Scientist: The target is an amidohydrolase, with this sequence: MAMDFTTLLSAPPSGRRTALIVDHQHYARAVVLQGRPVPWTDPVAFAQYTGQVQGLLRSDTTLLDLGAYYDDVLAREDALRTGLSARPRTGYALRTLLAHEPTAVAAAELAEVVARASAAPLVVQIPSPMLWLARTHELSGAGLLTDLTADHAETAAMYVADWLRRLAAPPVSMLLLDERDPRAGQLPQLDDSVHAPVVNMTDHYRWALGRRTGQGVKVAGSGLTGPRIPQEFWRGDGVALPSGDFLLADIPADAAPETVLAQLAKLN

The starting design is a 72-residue minibinder: MVTRKELLETIDEVFDGGFVSDEGLQRVIRAILNADDVDEKRAREILRAYFAGDREKALSLIKAFREVLRKE

This is the structural model for those sequences.
Amino acid sequence: MAMDFTTLLSAPPSGRRTALIVDHQHYARAVVLQGRPVPWTDPVAFAQYTGQVQGLLRSDTTLLDLGAYYDDVLAREDALRTGLSARPRTGYALRTLLAHEPTAVAAAELAEVVARASAAPLVVQIPSPMLWLARTHELSGAGLLTDLTADHAETAAMYVADWLRRLAAPPVSMLLLDERDPRAGQLPQLDDSVHAPVVNMTDHYRWALGRRTGQGVKVAGSGLTGPRIPQEFWRGDGVALPSGDFLLADIPADAAPETVLAQLAKLN
Amino acid sequence: MVTRKELLETIDEVFDGGFVSDEGLQRVIRAILNADDVDEKRAREILRAYFAGDREKALSLIKAFREVLRKE
Repeated sequence: MAMDFTTLLSAPPSGRRTALIVDHQHYARAVVLQGRPVPWTDPVAFAQYTGQVQGLLRSDTTLLDLGAYYDDVLAREDALRTGLSARPRTGYALRTLLAHEPTAVAAAELAEVVARASAAPLVVQIPSPMLWLARTHELSGAGLLTDLTADHAETAAMYVADWLRRLAAPPVSMLLLDERDPRAGQLPQLDDSVHAPVVNMTDHYRWALGRRTGQGVKVAGSGLTGPRIPQEFWRGDGVALPSGDFLLADIPADAAPETVLAQLAKLN
Repeated sequence: MVTRKELLETIDEVFDGGFVSDEGLQRVIRAILNADDVDEKRAREILRAYFAGDREKALSLIKAFREVLRKE
């Protein structure tokens, strides 16, 4: 049974008064993996890596970035990458990526092993559907999107919503839509209703739905916020911590480990 | 990719028994999501109903879509 995200905030696993969501990826790659590749294709190694990161950083959540997983898939699966370009139709590349059975099954396996490797509730991060559609469209070689419509964005949300069914078994607490991609500034401002397929699926599974920008996380339908801790904090500077229902730590790859540990000890 | 013929075959397999299971409906929805060269407006109506949780509306719209596919 997945822990409800609201319950997490009232009783963080670390015992902190304010829950801390850690995006470990840049820092842990440098410090735990020492620059070696993230072991996306080895679930046992991935579970061990997850446990090491959680032990080191004591995050109140376990973050699994399936956007990064799929970036790795496209870097090493030539046939799938080539298949993204089979049709230039808007949305085809994203559909092809998410409909690819072997890699979608493997993504769900990663979510299962991560959830078993850490007591901290699972947060799954993906690009927001419209940004994922734009990113995969460019990667397919079809060029920049110039005429993205509300229907295209809704269709992207439908592809993502169907794909989310593969994550029904792992105990997910929150789906986090990553909106930090600079393409956000180049795409039309669309009514939030285009995301309804994803919203409905997260409601069905009783997952929180978060939106992540450079400023932090906002949880849909709740007013809850988790501002990002300024990067200066991780360098030892005496910056004030923001106020929020939780905090987001995005620790720089080049932060000194002794400083990071000292600063983590200040968070309660 | 799902062709028109494959989509119709999937709908027939799932709907010909009278009872449509949740798994069967999911198969049809995935086939619709992955189909090319079908009426996009009708397909979108089905998908909206399904993802809104309106199972009976989704089933009704699929039955109508089935008849359109048979004529083409």

Where do they meet?

Colleague: The structures are modeled, so every effect on binding is a prediction rather than a measurement. Binder helices 2 and 3 cover a largely nonpolar patch formed by target M158, Y159, A161, P197 and M201. Around it, the target presents acidic D151, E154 and D162 and basic R87, R89, R95 and R165.

Scientist: What does F51N do in binder helix 3?

Colleague: It is expected to reduce affinity. F51 lies against target M158, A161, D162, P197 and M201. Asparagine keeps only the backbone hydrogen bond to target N200, suggesting that the ring's packing matters.

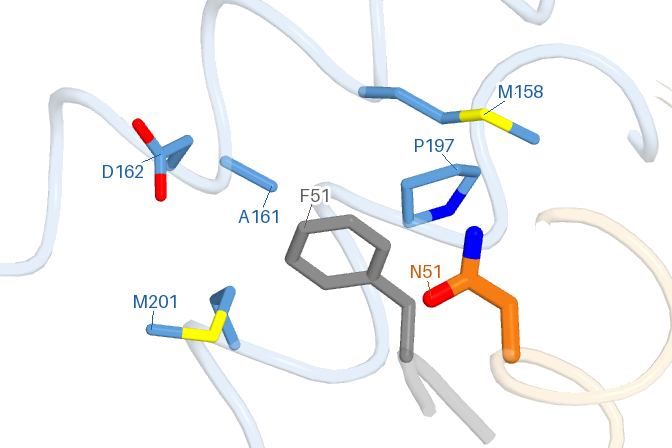
Binder F51N is shown with target M158, A161, D162, P197 and M201, with the old side chain gray, the new one orange and target residues blue. Throughout, dashed lines are the polar contacts of just the one model drawn; the discussion ignores those that don't recur across predictions.

Scientist: And L33P, in helix 2?

Colleague: That variant is predicted to bind much more weakly. L33 rests on target M158, Y159 and D162, whereas proline yields no reliable binding arrangement. It probably disrupts the helix as well as removing that packing.

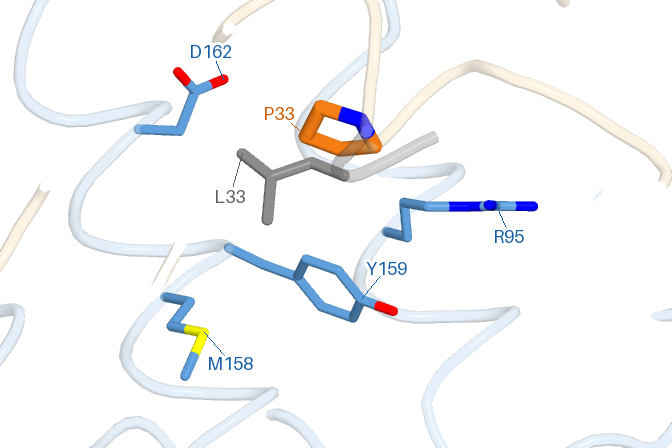
Binder L33P is shown with target R95, M158, Y159 and D162.

Scientist: What about F51V?

Colleague: It is expected to reduce affinity sharply, and the binder cannot be placed with confidence. Valine is hydrophobic, but probably too short to replace the ring, and its branching near the backbone suits helices poorly.

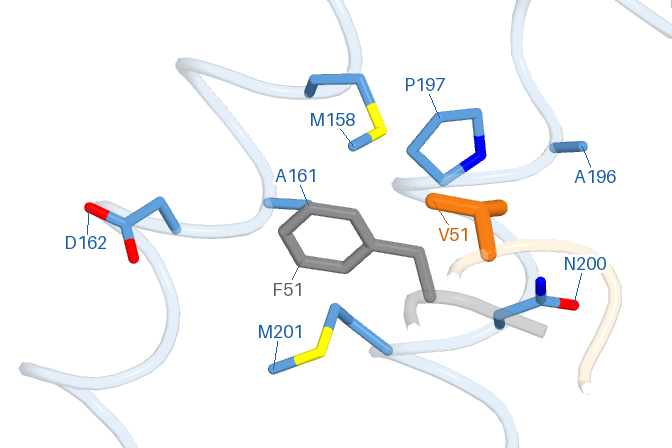
Binder F51V appears near target M158, P197, N200 and M201.

Scientist: How does R30S/I46V fare?

Colleague: It is predicted to bind more tightly and becomes the baseline. In helix 2, R30 forms a salt bridge with target D162 but sits near positively charged target R166. Serine hydrogen-bonds to target D162 and R165 instead, while binder Y50 loses its bond to R165. Position 46, in helix 3, has no persistent target contact either way. Relief of repulsion is plausible, but neither substitution is tested alone.

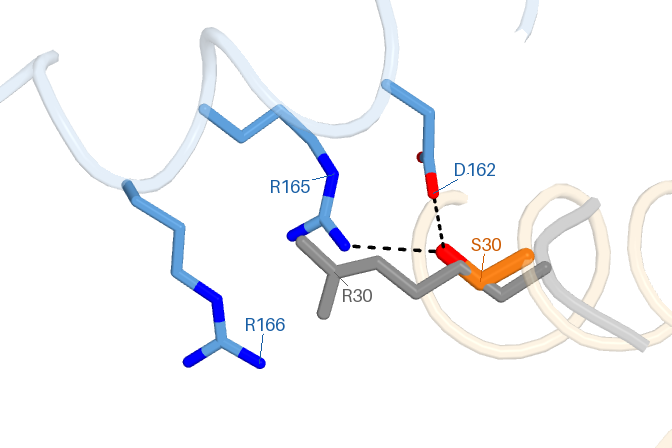
Binder R30S is shown with target D162, R165 and R166.

Scientist: From there, what does S30R/L33M do?

Colleague: The pair is expected to reduce affinity greatly. Arginine regains the salt bridge with target D162 but approaches the like charges of R95 and R165. Methionine touches target R95, Y159 and D162, giving up leucine's contact with M158. Either change could be responsible.

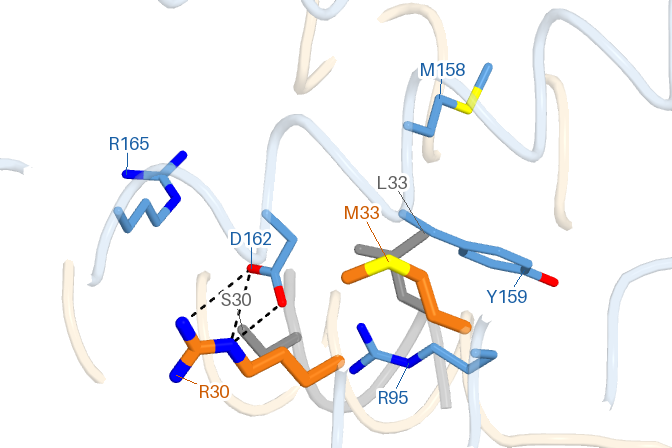
Binder S30R/L33M appears with target R95, M158, Y159, D162 and R165.

Scientist: And N34W/R48K?

Colleague: This variant is predicted to bind far more weakly. In helix 2, N34 touches only target R95, while tryptophan also reaches L98, A99, Y159 and D162. In helix 3, lysine keeps R48's salt bridges to target D151 and E154 but loses its packing against E154. Binder F51 also loses contact with target A161, D162 and M201. The bulky ring may shift the binder, though the two effects cannot be separated.

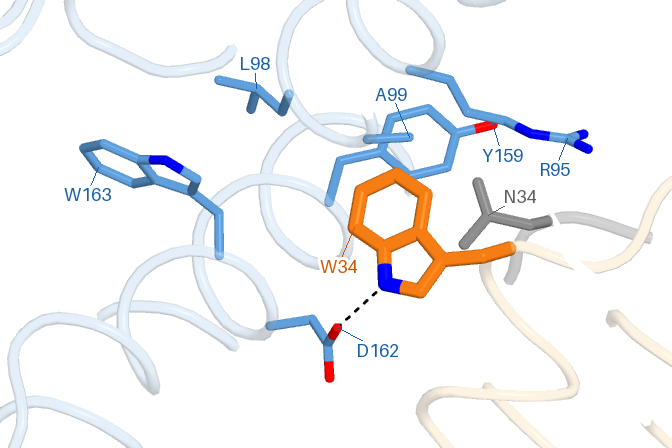
Binder N34W is shown with target R95, L98, A99, Y159 and D162.

Scientist: What happens with R44V/A52Q, both in helix 3?

Colleague: They are expected to reduce affinity substantially. R44 lies against target D151, pairs with E154 and hydrogen-bonds to T155, and valine keeps none of this. Position 52 only grazes target N200 in either form, so losing arginine is the likelier cause.

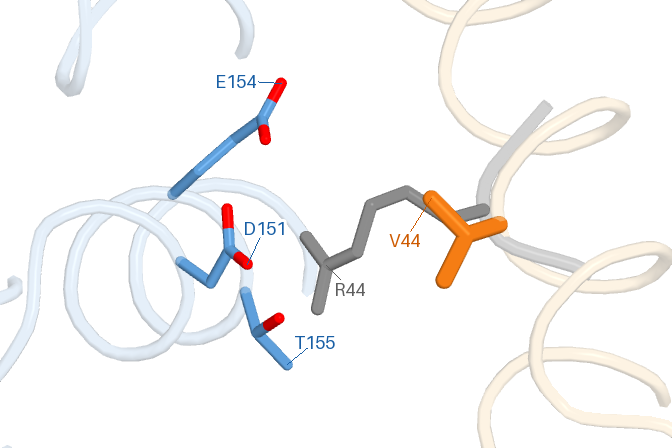
Binder R44V appears beside target D151, E154 and T155.

Scientist: And S60A?

Colleague: Predicted affinity is essentially unchanged, and the baseline keeps serine. Neither residue at this helix 4 position makes lasting contact with the target.

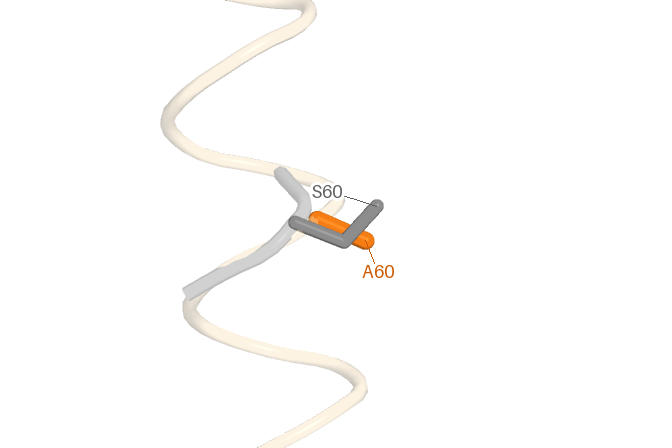
Binder S60A is shown, with no target residue near enough to draw.

Scientist: What does F51E do?

Colleague: It is predicted to make the design bind more weakly. Glutamate still touches target M158 and P197 and hydrogen-bonds to N200, but loses A161, D162 and M201. A carboxylate probably suits this mostly nonpolar patch poorly, especially near acidic D162.

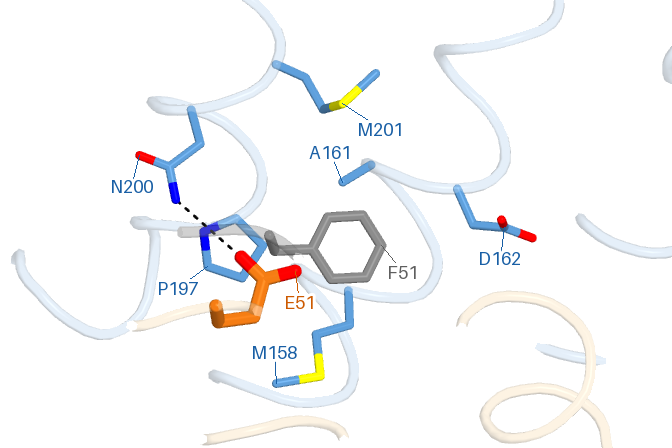
Binder F51E appears with target M158, D162, P197, N200 and M201.

Scientist: How about L33K?

Colleague: It is expected to reduce affinity. Lysine gains a salt bridge to target D162 and a backbone hydrogen bond to R95, but leaves M158. Binder S30 also loses its hydrogen bonds to target D162 and R165. The new charge pair apparently cannot repay those losses.

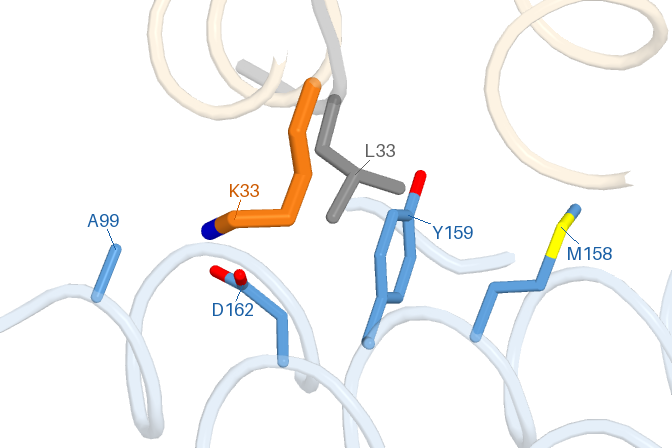
Binder L33K is shown with target A99, M158, Y159 and D162.

Scientist: And N34Q?

Colleague: This substitution is expected to enhance affinity and is carried forward. Glutamine stays against target R95, and the backbones of binder Q34 and L33 now both hydrogen-bond to that arginine. The slightly longer polar side chain may help this part of helix 2 settle against it.

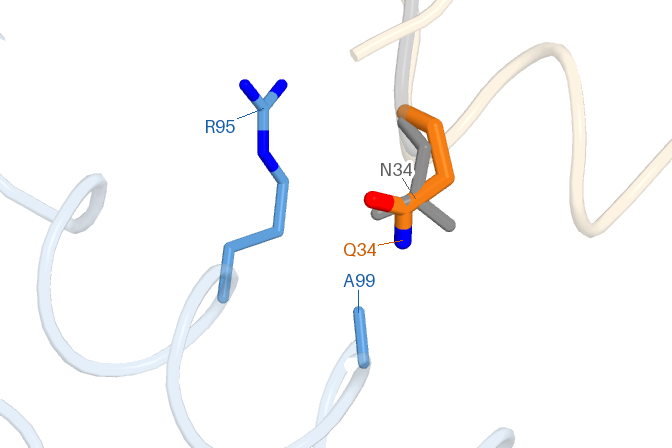
Binder N34Q appears beside target R95 and A99.

Scientist: What about F51Q on that baseline?

Colleague: The variant is predicted to bind more weakly. Glutamine retains contact with target P197 and adds a hydrogen bond to N200, but loses M158, A161 and M201. As with glutamate, polar bonding seems a poor exchange for the ring's broad surface.

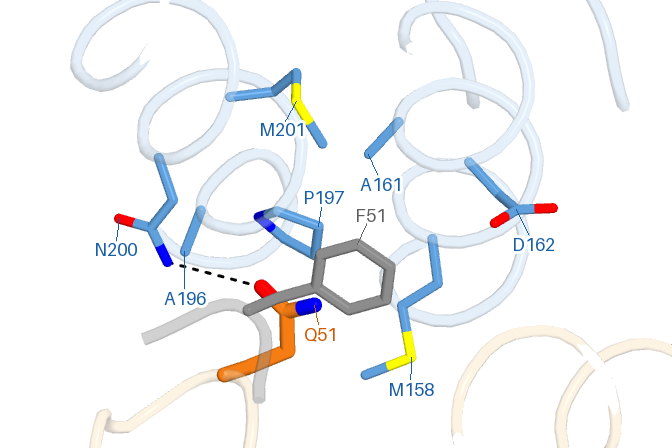
Binder F51Q is shown with target M158, A161, P197, N200 and M201.

Scientist: How does R44D/L47N fare?

Colleague: It is expected to reduce affinity severely. Aspartate loses R44's contacts with target D151, E154 and T155 and brings negative charge toward an acidic patch. Further along helix 3, N47 still touches target M158 as leucine does, but offers it a polar group, and binder L33 loses contact with that methionine. Both substitutions could contribute.

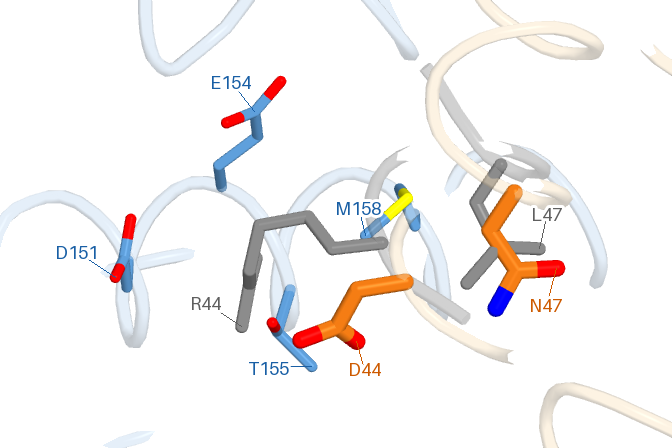
Binder R44D/L47N appears with target D151, E154, T155 and M158.

Scientist: And L33M/F51L?

Colleague: The pair is predicted to bind much more weakly, with no dependable model of the complex. Both original residues touch target M158, so hydrophobicity without the same shape may be insufficient there. Each substitution's share is unknown.

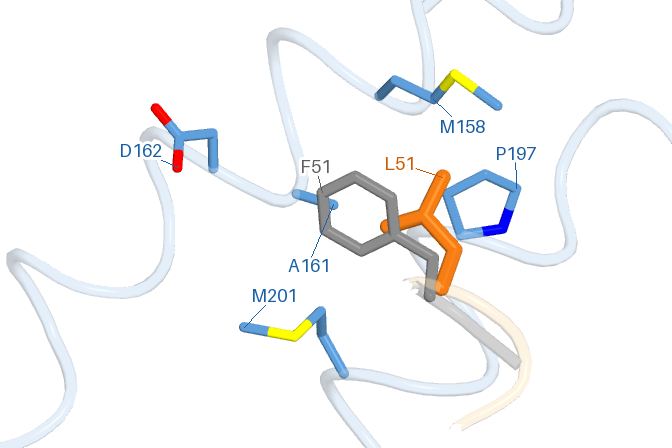
Binder F51L, overlaid on the earlier design's pose, is shown with target M158, A161, D162, P197 and M201.

Scientist: What does D36K do?

Colleague: It is expected to reduce affinity sharply. From the loop between helices 2 and 3, D36 forms salt bridges with target R87, R89 and R95. Lysine leaves the binder's placement uncertain, probably because attraction to those arginines becomes repulsion.

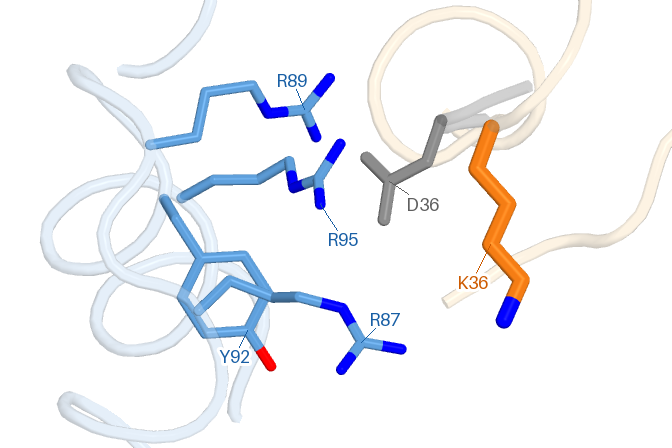
Binder D36K appears with target R87, R89, Y92 and R95.

Scientist: And L47F?

Colleague: That variant is predicted to bind far more weakly. Phenylalanine touches target M158 as leucine does, but binder L33 loses its own contact there. Crowding is possible, though the contacts do not fully explain so large an effect.

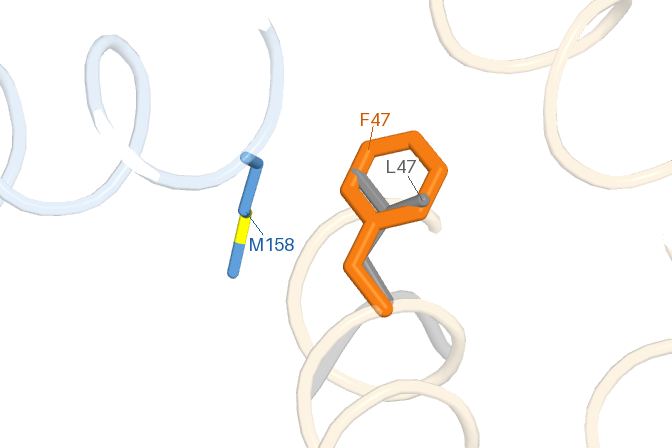
Binder L47F is shown beside target M158.

Scientist: What about G53F?

Colleague: It is expected to enhance affinity and joins the baseline. Glycine, in the loop after helix 3, has no persistent target contact, whereas phenylalanine lies against target N200, M201 and H204. It probably extends the packed surface that binder F51 provides.

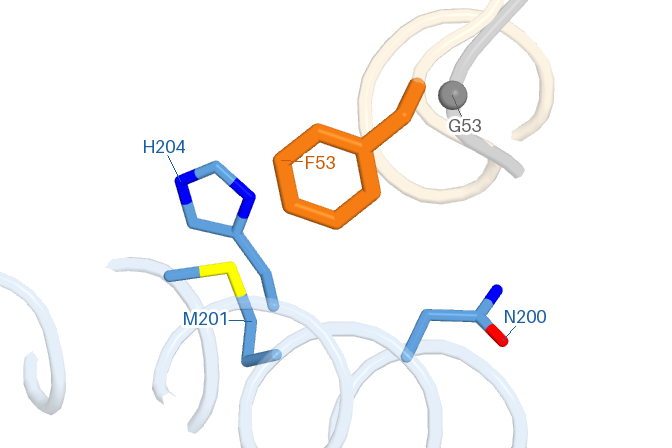
Binder G53F appears with target N200, M201 and H204.

Scientist: And F53Y?

Colleague: It is predicted to bind about equally well, so phenylalanine stays. Tyrosine touches the same target residues, suggesting that the ring does the work and the hydroxyl adds little.

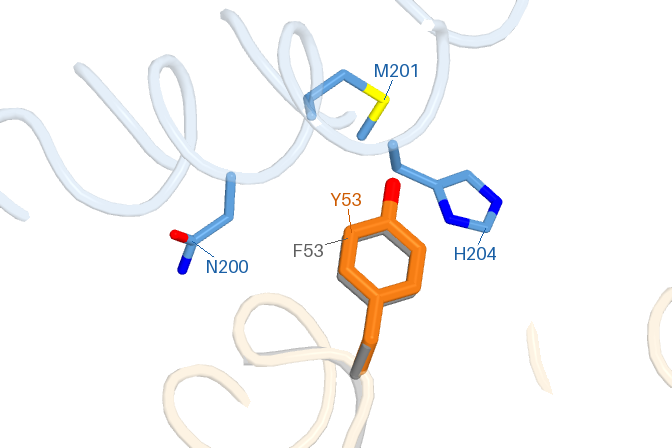
Binder F53Y is shown with target N200, M201 and H204.

Scientist: Which design is best overall?

Colleague: The one carrying R30S/N34Q/I46V/G53F, which has a confidently modeled interface and is predicted to bind much more tightly than the start: MVTRKELLETIDEVFDGGFVSDEGLQRVISAILQADDVDEKRAREVLRAYFAFDREKALSLIKAFREVLRKE

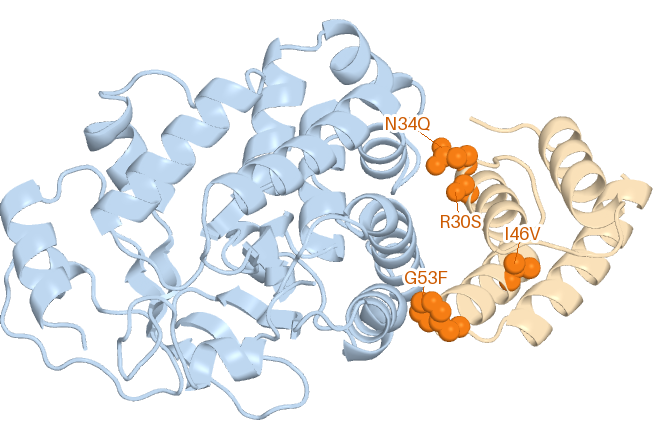
The final complex shows the target in pale blue and the binder in pale orange, with the R30S/N34Q/I46V/G53F side chains as orange spheres.

Scientist: What does this target want from a binder?

Colleague: The predictions favor a closely fitted hydrophobic center: leucines at binder positions 33 and 47 against target M158, phenylalanine at 51 spanning target M158, P197 and M201, and phenylalanine or tyrosine at 53 reaching target H204.

Around it, they favor complementary charges, with binder D36 facing the target's arginine cluster and binder R44 and R48 facing the acidic patch at target D151 and E154, though the evidence for those two arginines comes from contacts and paired substitutions. Glutamine at 34 suits target R95, and serine at 30, favored together with valine at 46, gives target R165 a small, neutral partner.

They argue against proline at 33, polar or small side chains at 51, a bulky ring at 47, and charges facing their like. Added contacts alone do not promise higher predicted affinity, particularly when they come at the cost of packing by binder L33 or F51.